# Fitting a minibinder to a MaoC-like domain

The chemical problem at this site is to cover hydrophobic side chains that lie among charged helices and beside an exposed strand edge. Burying nonpolar surface pays, but polar groups stripped of water need new partners. The target is a MaoC-like domain-containing protein from unclassified Candidatus Rokubacteria, and the binder has 65 residues. Every structure and binding outcome here is a computational prediction, not a measurement.

Target sequence: MPGPVEGSGRPITITQERIGRYAEITEDWNPLHVDEAFARTTAFGGVIAHGMLSLNLAWELLREIHGDDGIADIELTVRFKKPVRPGDTVRARVRREADAAGGWEVWIENQAGDAVIAGHARPAP

Starting binder: SSDLRSFLNAMRMIAIYDGKTVSLNEVNKIAAKEPDPEFTFRKGKKTKETEKIVEKIEKKIKKLE

Predicted complex (target, then binder):
Amino acid sequence: MPGPVEGSGRPITITQERIGRYAEITEDWNPLHVDEAFARTTAFGGVIAHGMLSLNLAWELLREIHGDDGIADIELTVRFKKPVRPGDTVRARVRREADAAGGWEVWIENQAGDAVIAGHARPAP
Amino acid sequence: SSDLRSFLNAMRMIAIYDGKTVSLNEVNKIAAKEPDPEFTFRKGKKTKETEKIVEKIEKKIKKLE
Repeated sequence: MPGPVEGSGRPITITQERIGRYAEITEDWNPLHVDEAFARTTAFGGVIAHGMLSLNLAWELLREIHGDDGIADIELTVRFKKPVRPGDTVRARVRREADAAGGWEVWIENQAGDAVIAGHARPAP
Repeated sequence: SSDLRSFLNAMRMIAIYDGKTVSLNEVNKIAAKEPDPEFTFRKGKKTKETEKIVEKIEKKIKKLE
């Protein structure tokens, strides 16, 4: 069988410092992500990470599998299922889809094994 | 360093929500508001405009390293 059936990226701890660097790089300073006092007033009860911060790990793992040129032909469809909070450890996971040639189940899981982001990657039409 | 490179992957994406292209900052806003939102991502076309944005972000990343 060519290539792996499953794959995992490295776990990364999402610290407030990483969230701050992401905010600076993208200029996304929504206080929900960077202002603890403000975030405590929201339904989240505290700061949450930008959703894209975790999703980027999926693209990194897919790039390892397909190479830089190959990811240009990949379409990733996901749902954001749970917030990621400062101190959470997350990693990307993939598994070949049973009935979709060239397709992968894709998820980001936290330290408790919860999928915070889940979906699939398939060849783009 | 690979951590910062994953940010660069994000900067080259086209995001689609409810059939419309949205910015990556809008993805974060929607993800913070909507229950269980679904997005489709694919690599955007390489243009002079997108490459200038990528270069700006690369400079920011190098300053943080």

Edits always refer to the binder. Each variant is made from, and compared with, the working design, meaning the best one so far.

## The paired strand and neighboring helices

The variant p.Phe39Tyr/p.Phe41Ile, in strand 2, is expected to reduce affinity sharply and is dropped. Both positions keep their backbone hydrogen bonds to the target strand, and binder Tyr39 still meets target Phe80. Binder Ile41 retains target Leu55 and Trp59 but loses Met52. Its branching near the backbone, or the new tyrosine hydroxyl, may fit poorly, though the contacts hardly explain so large a loss.

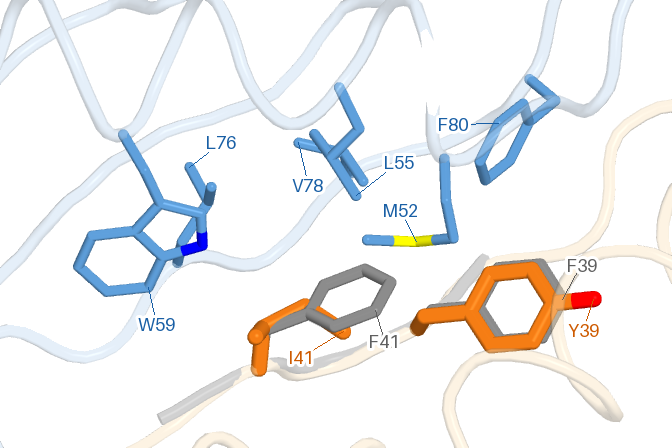
Edits p.Phe39Tyr/p.Phe41Ile near target Met52, Trp59 and Phe80, with old side chains gray, new ones orange and target residues blue. Only one of the repeated predictions is pictured each time, with dashes for its possible hydrogen bonds; the text counts only contacts that most of the models share.

With p.Ser6Phe/p.Ala31Ile, in helices 1 and 2, predicted affinity is about unchanged, so the working design stays. Binder position 6 trades target Glu60 for Ile12, Asn56 and Leu57, while binder Ile31 adds target Gly51. Losses elsewhere, including binder Asp36's salt bridge to target Lys81, may offset the extra packing.

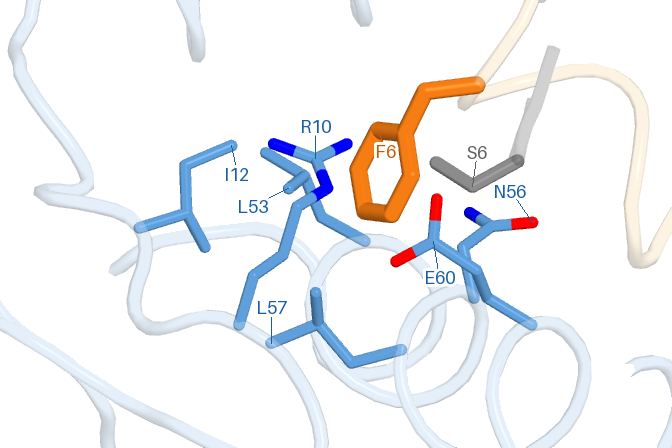
Edit p.Ser6Phe among target Ile12, Asn56, Leu57 and Glu60.

In helix 2, p.Val27Phe/p.Asn28Tyr is expected to reduce affinity greatly and is discarded. Binder Asn28 hydrogen-bonds to target Asp28 and the backbone of target Gly51 and Met52, whereas tyrosine only grazes target His33. Binder Phe27 keeps valine's partners, so losing the small amide's network is the likelier cause.

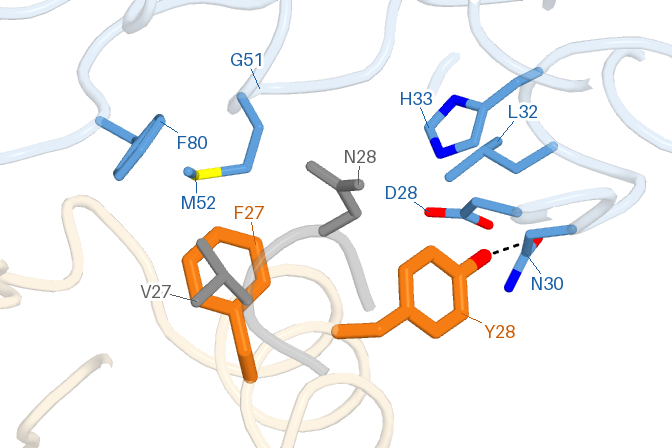
Edits p.Val27Phe/p.Asn28Tyr with target Asp28, His33, Met52 and Phe80.

## The outer helices against the target's charged surface

The helix 1 pair p.Ser2Asp/p.Asn9Asp leaves expected affinity essentially level and is not kept. Binder position 2 goes from no steady contact to only marginal ones. Binder position 9 swaps a hydrogen bond to target Glu60 for a salt bridge to target Arg63, plausibly an even trade.

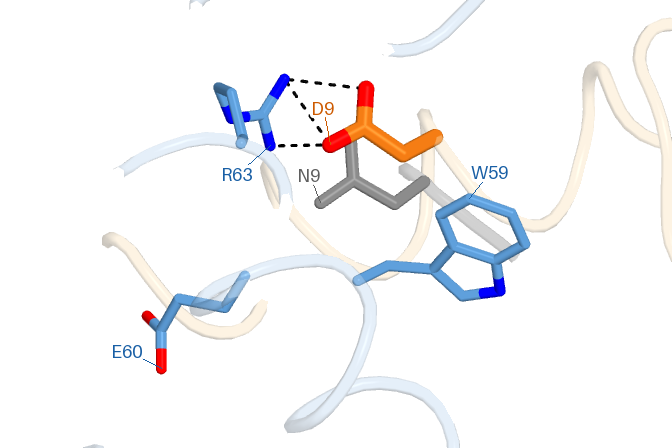
Edit p.Asn9Asp beside target Trp59, Glu60 and Arg63.

Combining p.Ser6Gly/p.Leu64Tyr, in helices 1 and 3, is expected to enhance affinity, and this becomes the working design. Like leucine, binder Tyr64 lies against target Arg21 and Ile25, but it also hydrogen-bonds to target Glu24. A ring with a polar tip seems suited to this mixed patch. Binder Gly6 largely gives up serine's contact with target Glu60, while nearby binder residues gain contacts with target Leu53 and Ile71.

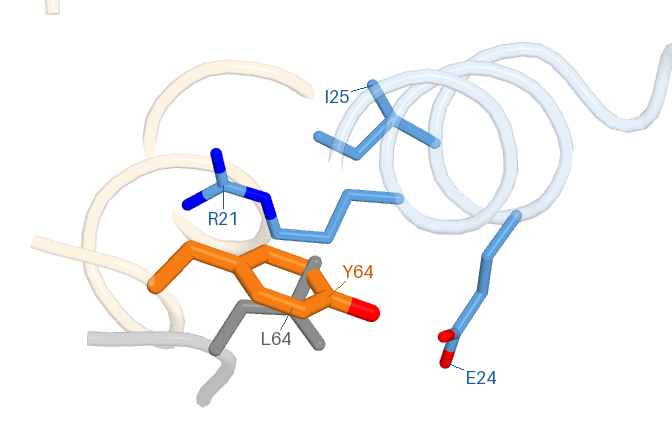
Edit p.Leu64Tyr against target Arg21, Glu24 and Ile25.

At the same positions, p.Gly6Asn/p.Tyr64Leu is expected to reduce affinity and is set aside. Binder Asn6 gains hydrogen bonds to target Glu60 and Arg63, but binder Leu64 holds only target Ile25. This hints that the tyrosine matters, without isolating it.

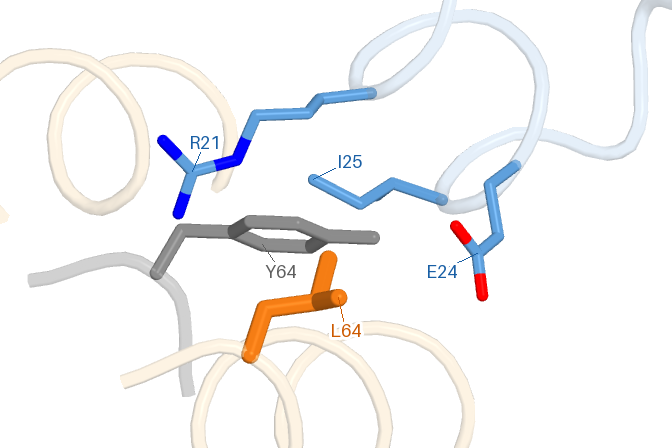
Edit p.Tyr64Leu beside target Arg21, Glu24 and Ile25.

For p.Asp3Glu/p.Phe7Leu, in helix 1, the prediction is enhanced affinity, and both edits carry forward. Binder Glu3 keeps the salt bridge to target Arg18 and adds one to target Arg21, probably thanks to its longer reach. Binder Leu7 retains target Tyr22 and Thr26 while giving up Ile25 and Asn56. Better charge pairing is a plausible reason, though either edit could contribute.

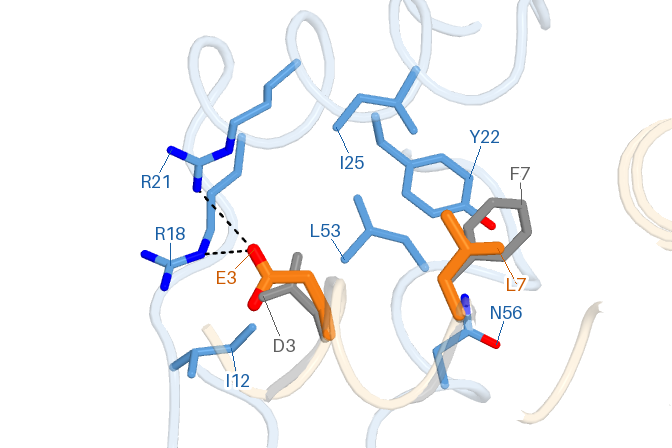
Edits p.Asp3Glu/p.Phe7Leu with target Arg18, Arg21, Tyr22 and Ile25.

## Around target Met52 and Trp59

Making p.Asn28Ser/p.Glu38Asp, in helix 2 and strand 2, has no clear effect on predicted affinity, and neither edit is adopted. Binder Ser28 loses hydrogen bonds to target Asp28 and Gly51 but keeps the one to the target's Met52 backbone. Binder Asp38 loses target Thr77 yet still pairs with target Arg79. The shorter side chains apparently preserve enough of the original chemistry.

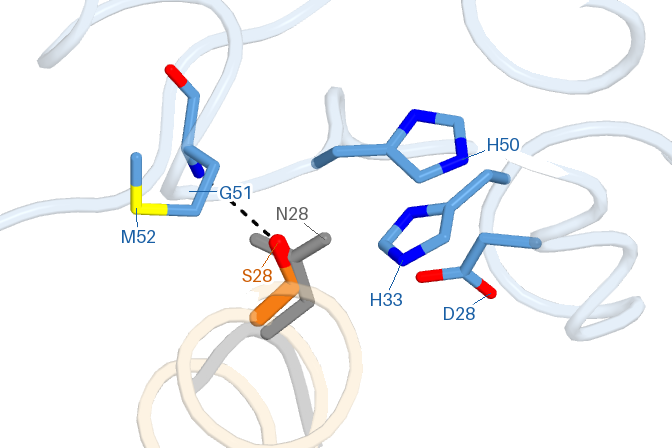
Edit p.Asn28Ser near target Asp28, His50, Gly51 and Met52.

The variant p.Leu24Val/p.Phe41Lys, also in helix 2 and strand 2, is expected to reduce affinity severely and is rejected. Both original residues touch target Met52, and binder Phe41 also meets target Leu55, Trp59 and Leu76. The variant cannot be placed reliably on the target, so its contacts are unknown. Burying a charge in that hydrophobic patch would presumably be costly.

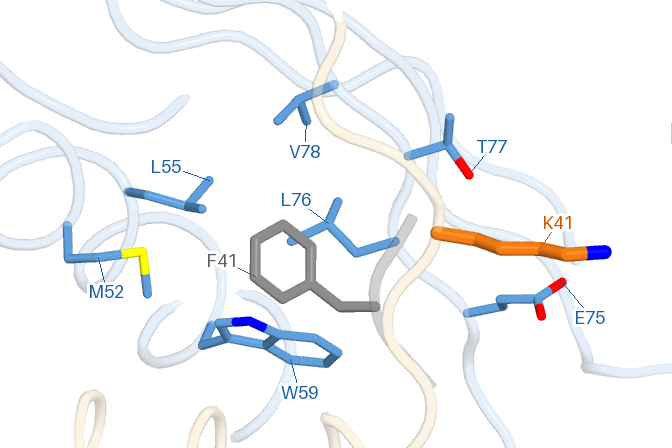
Edit p.Phe41Lys with target Met52, Leu55, Trp59 and Leu76.

With p.Met13Leu/p.Tyr64Leu, in the loop after helix 1 and in helix 3, expected affinity is reduced, so the working design stands. Binder Leu13 touches target Trp59 as methionine does, while binder Leu64 lacks the hydrogen bond to target Glu24. This again points toward the tyrosine, although some packing is also lost at target Trp59 and Leu76.

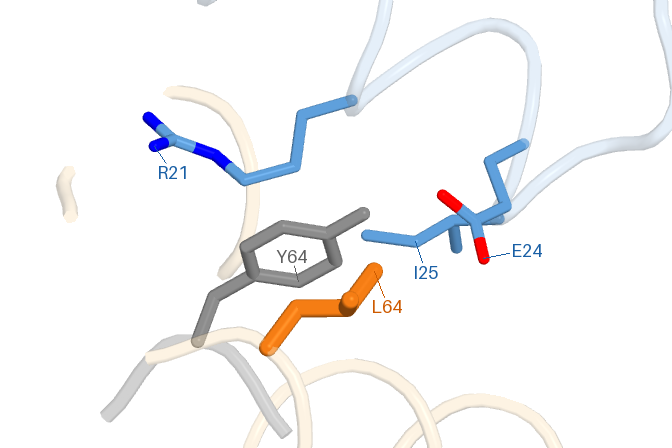
Edit p.Tyr64Leu facing target Arg21, Glu24 and Ile25.

Placing p.Asn28Tyr/p.Phe41Trp in helix 2 and strand 2 is expected to reduce affinity steeply, and neither is retained. Binder Trp41 keeps all of phenylalanine's partners. Binder Tyr28 bonds to target Asp28 but loses the backbone of target Gly51 and Met52, and neighboring helix 2 residues lose contacts too. Tyrosine's bulk is again a suspect, though tryptophan is not cleared.

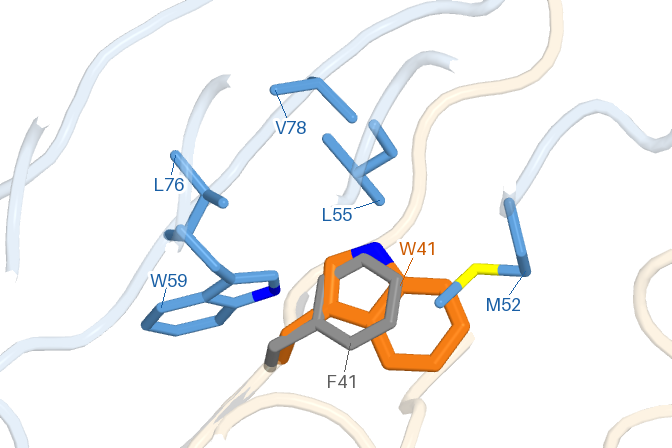
Edit p.Phe41Trp among target Met52, Leu55, Trp59 and Leu76.

## The binder loops and the target surface from Trp59 to the strand edge

The pair p.Arg5Gln/p.Lys43Ile, in helix 1 and the loop after strand 2, is expected to reduce affinity and is left behind. Binder Ile43 contacts target Trp59, Ile71 and Ala72, where lysine only brushes Ala72. Binder Gln5 escapes a nearby like charge, target Arg63, but forfeits the salt bridge to target Glu60, which may outweigh these gains.

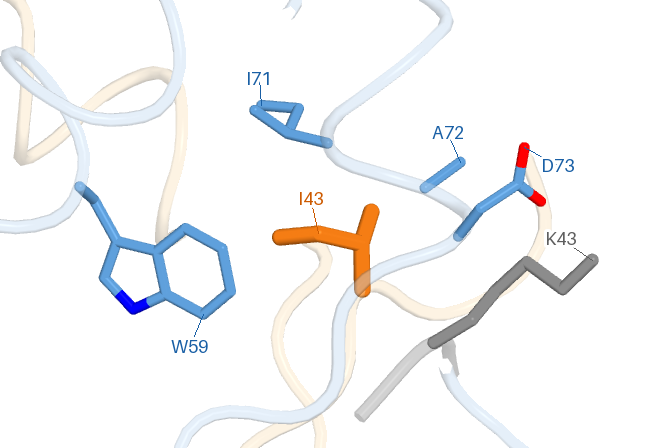
Edit p.Lys43Ile near target Trp59, Ile71, Ala72 and Asp73.

In helix 1 and the following loop, p.Asn9Ile/p.Met13Lys is expected to enhance affinity, and both edits join the working design. Binder Ile9 keeps target Ile71 and adds Trp59 and Arg63. Binder Lys13 preserves methionine's contact with target Trp59 and hydrogen-bonds to the backbone of target Ile71, Ala72 and Ile74. Lysine plausibly suits this spot because its carbon chain covers the ring while its amine meets carbonyls at a helix end. Binder Lys43 also gains a salt bridge to target Asp73.

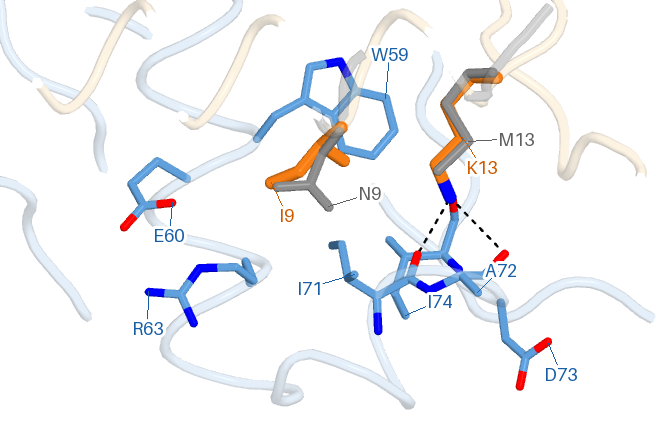
Edits p.Asn9Ile/p.Met13Lys with target Trp59, Arg63, Ile71, Ala72 and Ile74.

Back in strand 2, p.Phe39Ile/p.Phe41Leu gives much the same predicted affinity and is not taken up. Backbone pairing persists, and binder Ile39 still meets target Phe80. Binder Leu41 keeps target Trp59 but loses side-chain packing with Met52, Leu55 and Leu76, so neither those contacts nor the aromatic rings appear essential here.

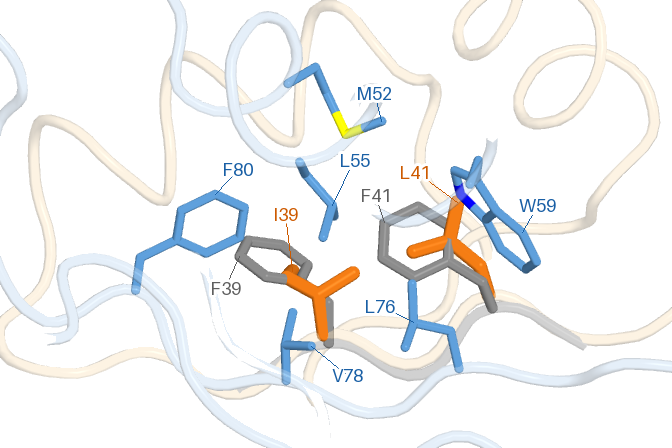
Edits p.Phe39Ile/p.Phe41Leu beside target Trp59, Leu76, Val78 and Phe80.

For p.Ala10Leu/p.Arg42Lys, in helix 1 and strand 2, reduced affinity is expected, and the pair is dropped. Binder Leu10 presses against target Met52, Asn56 and Trp59, which alanine scarcely reaches. Binder Lys42 loses arginine's salt bridge to target Glu75, and binder Lys43 loses its backbone hydrogen bond there. Either crowding or these polar losses could be responsible.

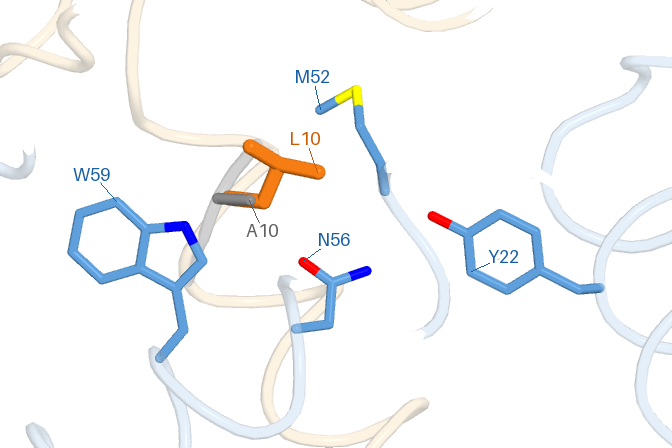
Edit p.Ala10Leu among target Tyr22, Met52, Asn56 and Trp59.

The variant p.Gly6Lys/p.Glu38Asp, again in helix 1 and strand 2, is expected to reduce affinity and is not kept. Binder Lys6 settles against target Asn56 and Glu60, while binder Arg5 loses its salt bridge to that glutamate. Binder Asp38 still pairs with target Arg79, as in the earlier neutral variant, so suspicion falls on lysine displacing its neighbor.

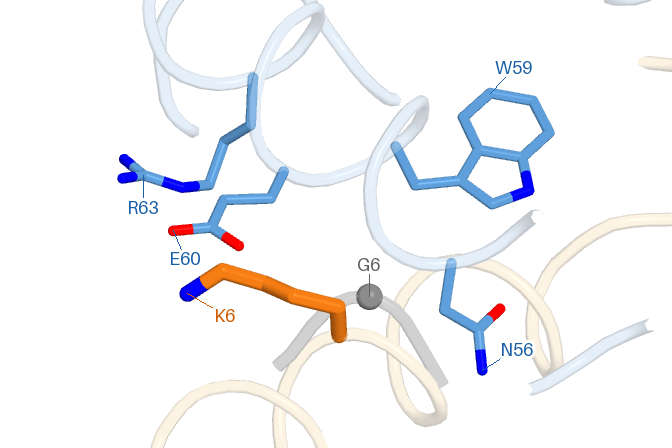
Edit p.Gly6Lys near target Asn56, Trp59, Glu60 and Arg63.

With p.Ala10Tyr/p.Lys43Arg, in helix 1 and the loop after strand 2, predicted affinity is reduced and the working design is unchanged. Binder Tyr10 engages only target Met52. Binder Arg43 keeps the salt bridge to target Asp73 and touches Ala72, but loses target Glu75 and Ala124. Bulk in place of alanine and a looser hold on the target strand are both possible causes.

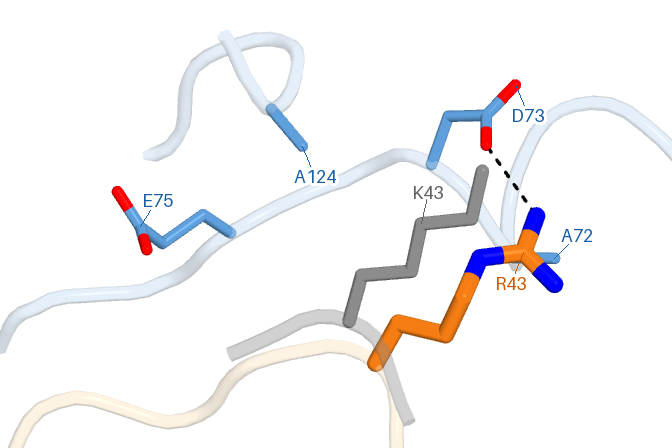
Edit p.Lys43Arg beside target Ala72, Asp73, Glu75 and Ala124.

## The whole interface

The best design carries p.Asp3Glu/p.Ser6Gly/p.Phe7Leu/p.Asn9Ile/p.Met13Lys/p.Leu64Tyr. Together these edits are expected to enhance affinity greatly over the start, and the interface is modelled with confidence.

Final binder: SSELRGLLIAMRKIAIYDGKTVSLNEVNKIAAKEPDPEFTFRKGKKTKETEKIVEKIEKKIKKYE

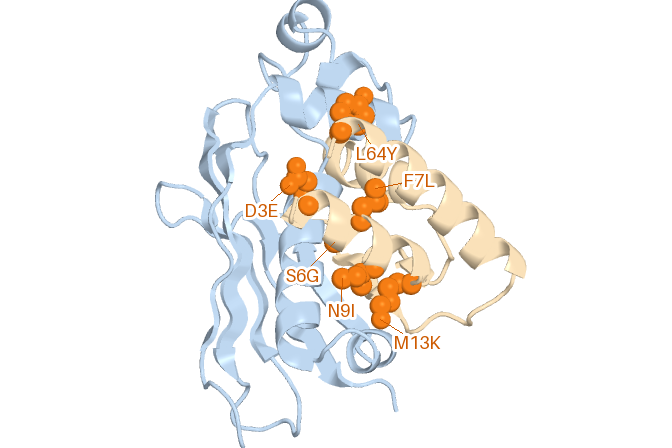
The final complex, with the target pale blue, the binder pale orange and side chains that differ from the start as orange spheres.

Because the edits come in pairs, preferences at single positions are inferences. At the center, the predictions favor a binder strand paired with the backbone of target Leu76, Val78 and Phe80. It should carry nonpolar side chains: Phe or Ile at binder position 39, and Phe or Leu at 41. Binder position 28 suits a small polar residue, Asn or Ser, that can reach the target's Met52 backbone.

Around that center, the predictions favor binder Glu3 pairing with target Arg18 and Arg21, binder Tyr64 bonding to target Glu24, and binder Ile9 and Lys13 covering target Trp59, with the lysine also reaching backbone carbonyls. Binder Gly6 and Leu7 accompany these gains. Binder Arg5, Arg42 and Lys43 appear worth keeping for their salt bridges to target Glu60, Glu75 and Asp73, respectively.

On the binder, the predictions argue against Tyr at 28, Lys or Ile at 41, Lys at 6 and large residues at 10. More generally, they discourage gaining packing at the expense of an established salt bridge or backbone hydrogen bond.